# Changing a nanobody against holo-[acyl-carrier-protein] synthase

The target is holo-[acyl-carrier-protein] synthase from a Clostridiaceae bacterium.

Target sequence: MAVYSGIDTIRVSRIDALYKRRGPEFLSRIYTPEEMRYCQSKAKGMMESLAARFAAKEAVSKALGTGIWQRGVRFTDIEIVMEQDGRPTVSLSRGAHQVFLELGGHSISVSMTHDGDMAMAVCVIEYLASDKDGGLF

Starting nanobody, numbered sequentially along the chain: EVQLVESGGGLVQPGGSLRLSCTASGMDFDYANVGWYRQAPGNQRELAATIYGRGSAKYADSVKGRFTISRDKNTVYLQMNSLKPEDTAVYYCHLIDLRNVSRPKEYWGQGTQVTVSS

Modelled complex:
Amino acid sequence: MAVYSGIDTIRVSRIDALYKRRGPEFLSRIYTPEEMRYCQSKAKGMMESLAARFAAKEAVSKALGTGIWQRGVRFTDIEIVMEQDGRPTVSLSRGAHQVFLELGGHSISVSMTHDGDMAMAVCVIEYLASDKDGGLF
Amino acid sequence: EVQLVESGGGLVQPGGSLRLSCTASGMDFDYANVGWYRQAPGNQRELAATIYGRGSAKYADSVKGRFTISRDKNTVYLQMNSLKPEDTAVYYCHLIDLRNVSRPKEYWGQGTQVTVSS
Repeated sequence: MAVYSGIDTIRVSRIDALYKRRGPEFLSRIYTPEEMRYCQSKAKGMMESLAARFAAKEAVSKALGTGIWQRGVRFTDIEIVMEQDGRPTVSLSRGAHQVFLELGGHSISVSMTHDGDMAMAVCVIEYLASDKDGGLF
Repeated sequence: EVQLVESGGGLVQPGGSLRLSCTASGMDFDYANVGWYRQAPGNQRELAATIYGRGSAKYADSVKGRFTISRDKNTVYLQMNSLKPEDTAVYYCHLIDLRNVSRPKEYWGQGTQVTVSS
């Protein structure tokens, strides 16, 4: 059993600028419809919530060891789903799900926060087995 | 709920072959890690072979080249060739349901006995 992590930060203002320049339809390449609906439902803090999820998707891709756009891993394949108690969880689909399975992924956990113009996320993935030669890749 | 039913165990002479089957109800294997563990008397349960998702297989060193794991939608197979007395164990089907990767669920079969004896 091995544990791998990824961490990422992003400026909220960067996401805000992207939203203003390209509009919400361009963001559909980054965020799932449910993520957009959730973040838009917040009267204030929409951009902070979008930025946190961007950081979370990057953190997940780092913990998978792929990065975004490699081995079929796309932003929308990594969905942040909020539990009733406010805790974030991860739903994987398509290429991201397949990479997770092929690498022997057992479980995934994510945490997000924001403070001022900074959003941050951490991801931890537990793997069933690791190769002593430097991991599952 | 997922249920696993194993079959194919039995008594065989050294050098012989057996094929184990495990059928899942309640899900297919496209969203699971599924495989075979074994436990000999007095030993801890150990991995024999597993399939990650749709294609990648992993084998214990002790069975590489002799055992082959394969699967279809809801059945996983273990072809065991060139069997040795040390392969004698109860073989358990093991499934990890990863439809929700944040809340994985593990399932075990009841086990099937494999005995390799002259």

Every structure and outcome here is computed, and none comes from a binding experiment.

## Round 1: Y to T at position 52, S to E at 56, P to V at 104

These changes bring a large predicted loss against the starting design, our first reference. Originally, binder Y52 in CDR2 rests on target E102, G104 and L128, binder S56 grazes target E102, and binder P104 in CDR3 lies against target H106 and S107. The variant cannot be placed reliably. Removing an aromatic ring, adding negative charge near a glutamate and loosening a loop could each contribute.

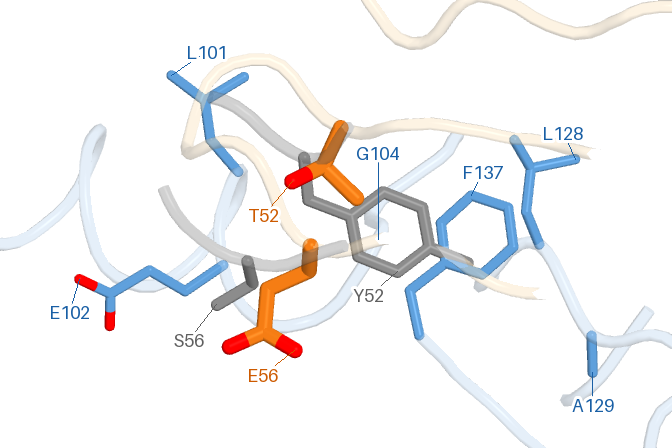
Y to T at 52 and S to E at 56 near target E102, G104 and L128, with old side chains gray, new ones orange and target residues blue. Dashes in these pictures mark polar contacts in a single prediction; the text counts only contacts that most of the models share.

## Round 2: R to L at position 54, V to T at 101, R to Y at 103

The calculation strongly disfavors this set and finds no dependable binding arrangement. In the reference, CDR2's R54 only brushes target Q98. In CDR3, V101 nestles among target L92, F100 and I108, with a backbone hydrogen bond to I108, while R103 forms a salt bridge with target E83. Threonine would bring a hydroxyl into that hydrophobic pocket, and tyrosine lacks the bridging charge, but their effects cannot be separated.

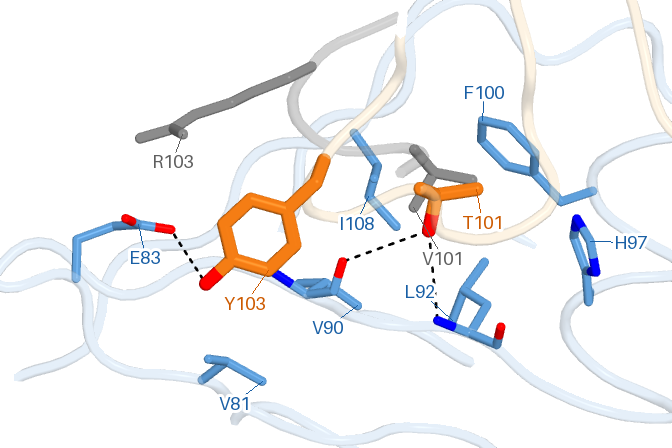
V to T at 101 and R to Y at 103, with target E83, L92, F100 and I108.

## Round 3: S to Y at position 56

This change is predicted to be neutral, so the reference stays. The ring leans on target E102, which serine hardly reaches. Binder Y52 also gains contact with target L103, and binder R54 forms a salt bridge with target E102. Extra contacts evidently need not improve a prediction.

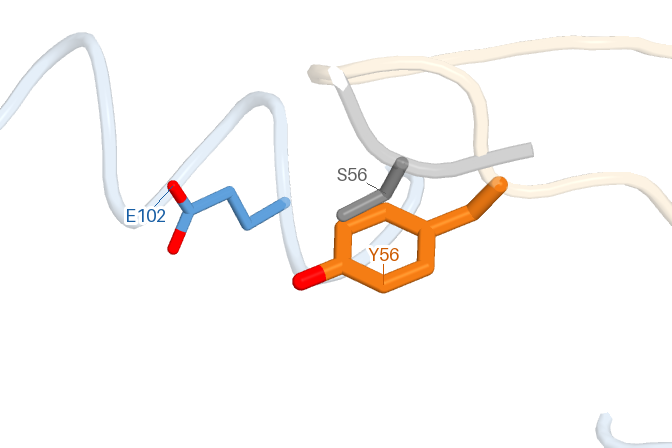
S to Y at 56 beside target E102.

## Round 4: N to S at position 100, S to A at 102

Predicted binding is reduced by this CDR3 pair. Binder S102 touches target T89 and hydrogen-bonds to the backbone of target V90. Alanine has no hydroxyl and keeps only glancing contacts, a plausible cause of the loss. However, binder position 100 also gives up its faint touch on target V90, and binder Y52 loses target E102.

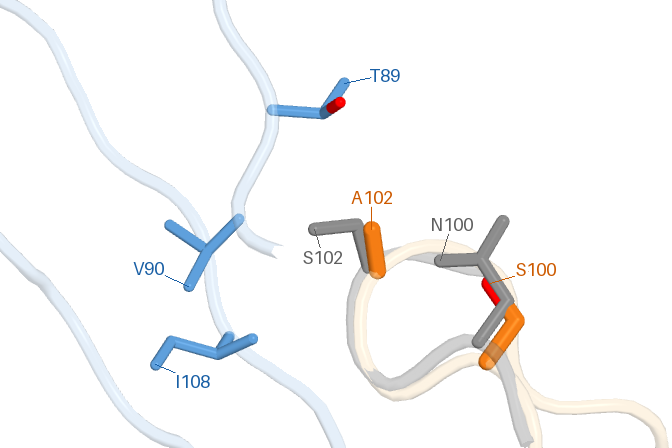
S to A at 102 and N to S at 100, with target T89, V90 and I108.

## Round 5: Y to F at position 52, G to S at 55

The calculation favors this CDR2 pair, which becomes the reference. Binder F52 keeps tyrosine's contacts with target E102, G104 and L128 and adds L136. A ring without a hydroxyl may suit these leucines better. Position 55 has no lasting target contact before or after, though serine could affect the loop's shape.

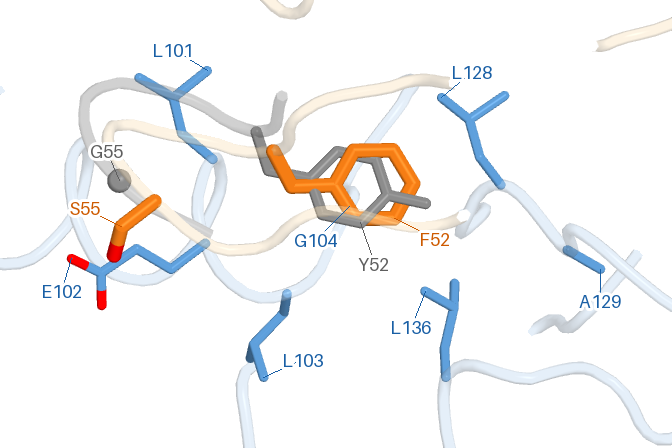
Y to F at 52 and G to S at 55, with target E102, G104, L128 and L136.

## Round 6: V to W at position 101

Tryptophan is predicted to be strongly deleterious, and the complex can no longer be modelled with confidence. Valine fits among target L92, F100 and I108 while its backbone bonds to I108. The much larger indole probably cannot fit the same space.

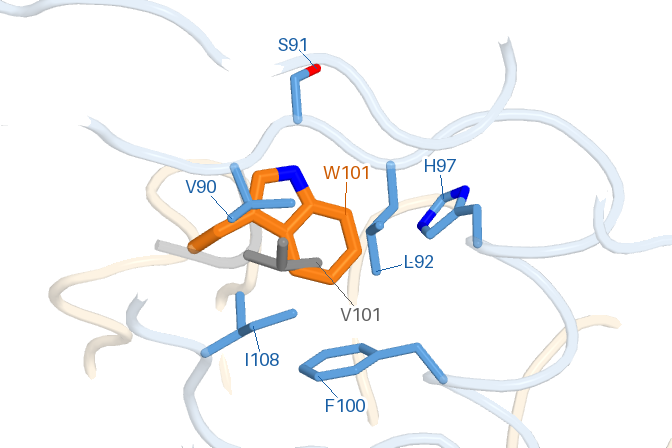
V to W at 101 among target L92, F100 and I108.

## Round 7: R to V at position 54, N to V at 100

The result is a predicted loss. Binder position 54 remains peripheral, skimming target Q98 and now E102, while position 100 loses its light contact with target V90. New contacts appear elsewhere, including a backbone hydrogen bond between binder G53 and target L101. But binder V101 and S102 lose their hydrogen bonds to target I108 and V90, suggesting that CDR3's grip matters more than these additions.

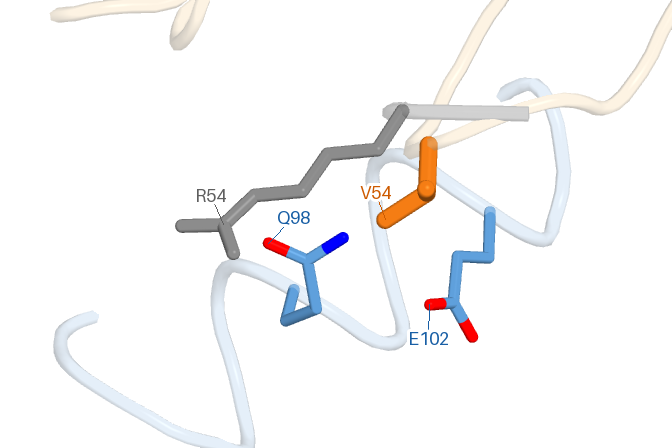
R to V at 54 near target Q98 and E102.

## Round 8: F to R at position 52, G to E at 53

Predicted binding is sharply reduced, and the variant's placement is uncertain. In the reference, binder F52 covers a patch including target L128 and L136, and binder G53 just reaches target L101 and E102. Long, charged side chains may suit neither the leucines nor the space glycine occupies.

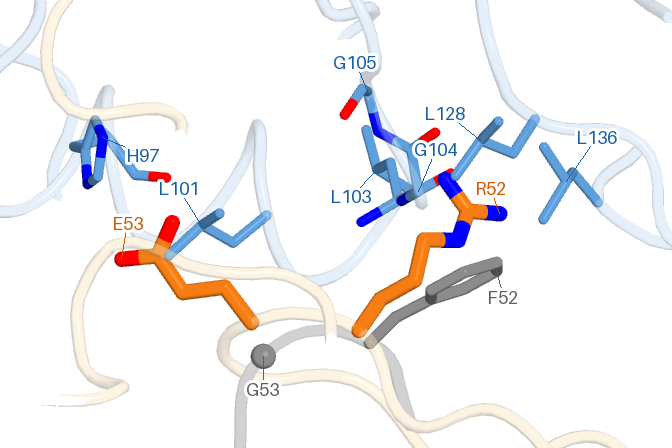
F to R at 52 and G to E at 53, overlaid on the earlier design's pose with target L101, G104, L128 and L136.

## Round 9: V to L at position 101

Leucine gives a large predicted loss. It retains valine's contacts with target L92, F100 and I108, including the backbone bond. Its neighbors suffer instead: binder L98 loses its backbone hydrogen bond to target H97, and binder S102 its bond to target V90. The slightly longer side chain may nudge CDR3 out of position.

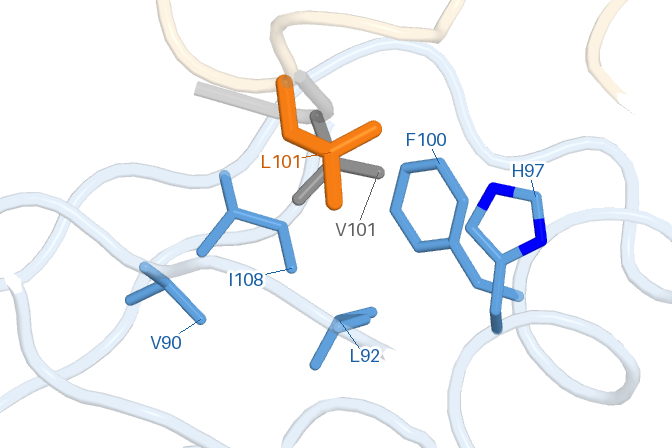
V to L at 101 with target V90, L92, H97, F100 and I108.

## Round 10: N to W at position 33, V to G at 101

This pair is heavily disfavored by the calculation, which yields no trustworthy complex. In the reference, CDR1's N33 lightly touches target L101, G104 and G105, where tryptophan might be crowded. Glycine would vacate the pocket that binder V101 fills. Either change could be responsible.

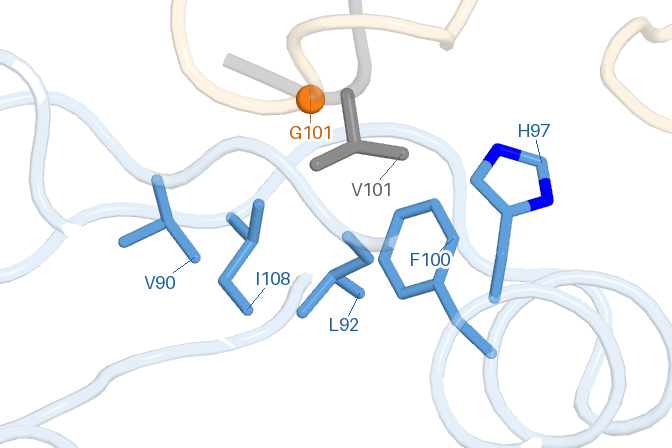
V to G at 101 near target L92, F100 and I108.

## Round 11: Y to L at position 31, F to Y at 52, S to H at 102

Together these are predicted to be deleterious. In CDR1, leucine only grazes target H97, against which Y31 rests. Binder Y52 trades target L136 for L103. Binder H102 preserves serine's contacts with target T89 and V90, but neighboring R103 loses its salt bridge to target E83. The loss may have several sources.

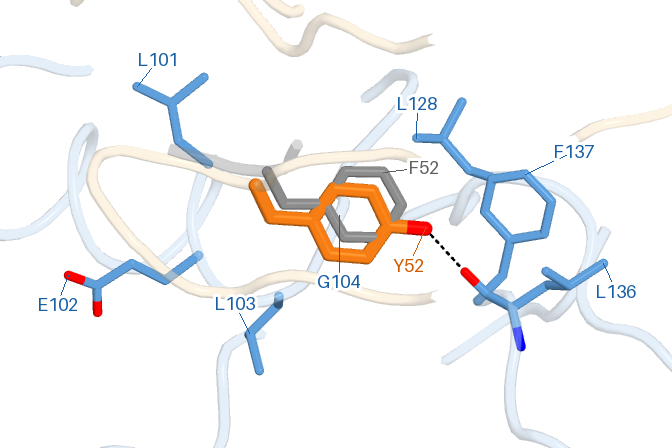
F to Y at 52 with target L103, G104, L128 and L136.

## Round 12: F to L at position 29, S to T at 56, E to D at 106

Predicted binding is improved, and all three changes enter the reference. The contacts do not explain why. Before and after, CDR1 position 29 has no persistent target contact, CDR2 position 56 skims target E102, and CDR3 position 106 skims target H106.

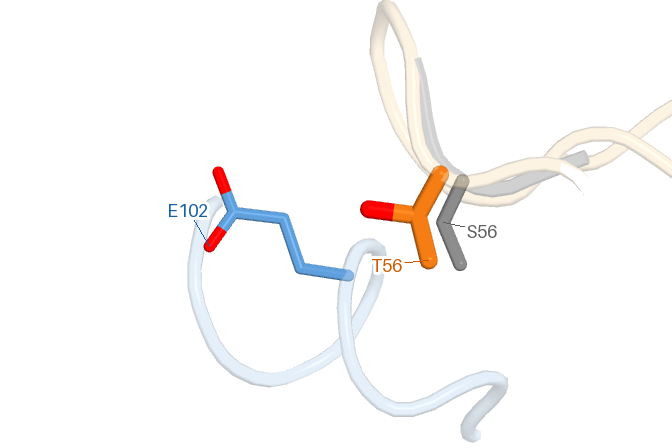
S to T at 56 beside target E102.

## Round 13: F to Y at position 52, D to E at 106

These reversions produce a predicted loss. Binder Y52 keeps phenylalanine's current partners, target E102, G104 and L128, and adds L103, while position 106 still hardly touches target H106. No lost contact accounts for the result. It agrees with rounds 5 and 11 in suggesting a preference for phenylalanine, although that exchange is never tested alone.

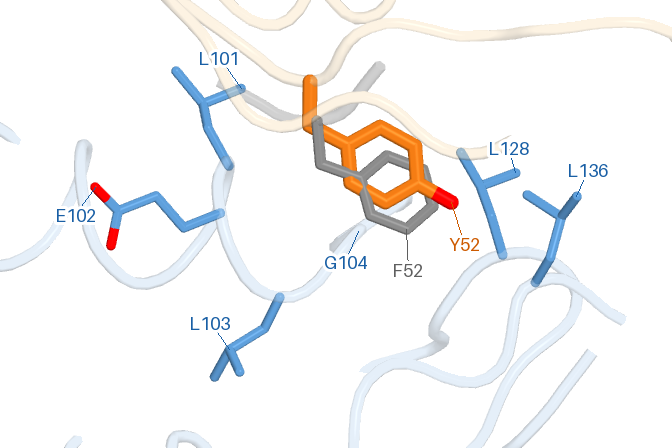
F to Y at 52 with target E102, L103, G104 and L128.

## Round 14: N to H at position 33

Histidine is predicted to be beneficial and joins the reference. Binder N33 hydrogen-bonds to the backbone of target L101. H33 bonds to the backbone of target G105 instead and settles against target L101, G104 and L128, although binder F52 loses target E102. The compact ring seems to supply packing and a polar contact together.

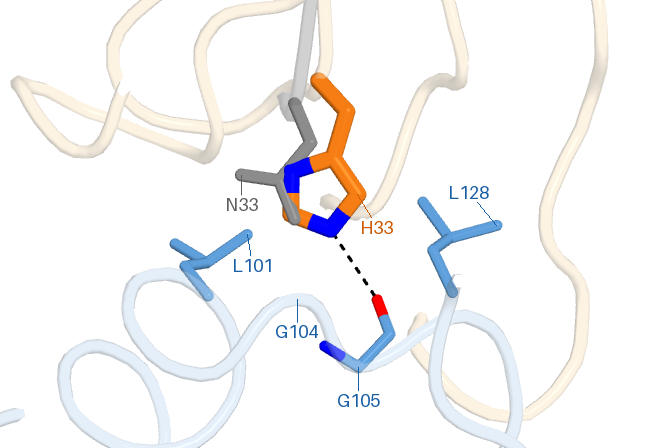
N to H at 33 with target L101, G104, G105 and L128.

## Round 15: H to Q at position 33, S to N at 102

This pair causes a large predicted loss. Binder Q33 still touches target L101 and L128, but loses G104 and moves its hydrogen bond from the G105 backbone to that of L101. Binder N102 keeps the bond to target V90 and adds packing there. Losing histidine's fit is a plausible cause, though asparagine may share responsibility.

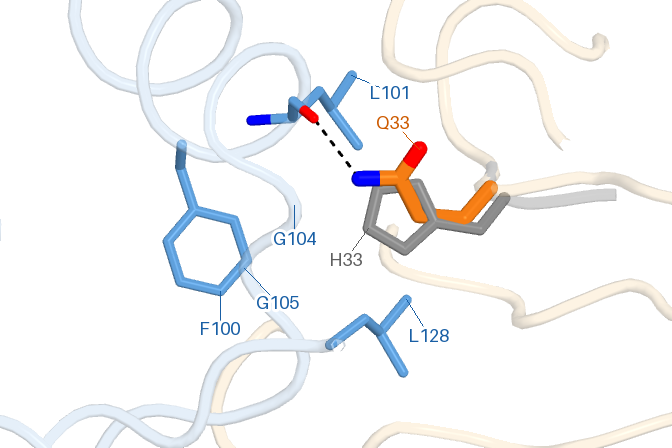
H to Q at 33 with target L101, G104, G105 and L128.

## The final design and what this target wants

The round 14 design is the best overall, with a large predicted gain over the start and a confidently modelled interface. It carries F to L at position 29, N to H at 33, Y to F at 52, G to S at 55, S to T at 56 and E to D at 106.

Final sequence: EVQLVESGGGLVQPGGSLRLSCTASGMDLDYAHVGWYRQAPGNQRELAATIFGRSTAKYADSVKGRFTISRDKNTVYLQMNSLKPEDTAVYYCHLIDLRNVSRPKDYWGQGTQVTVSS

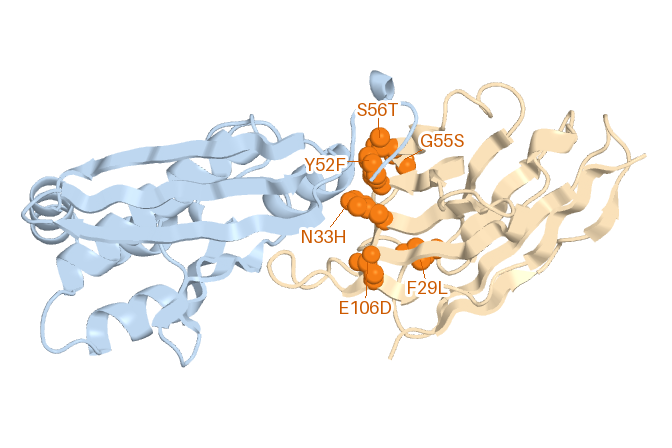
The final complex, with the target pale blue, the binder pale orange and changed side chains as orange spheres.

The predictions favor keeping the CDR3 core. Binder V101 suits the pocket of target L92, F100 and I108, where even leucine is too disruptive. Around it, binder L98 packs against target F100, L101 and H106, S102 bonds to the target V90 backbone, R103 pairs with target E83, and I96 and P104 contact target H106.

Around target G104 and L128, the predictions favor rings: histidine at binder position 33 and, less certainly, phenylalanine at 52. Binder Y31 rests on target H97, and framework L47 meets target L136. Binder T56 hydrogen-bonds to target E102 in the final model, though the earlier tolerance of tyrosine suggests latitude there.

The calculations argue against enlarging position 101 or disturbing CDR3's hydrogen bonds to the target backbone. With less certainty, since the evidence comes from combined changes, they also disfavor charge at positions 52 and 53 and loss of the R103 salt bridge.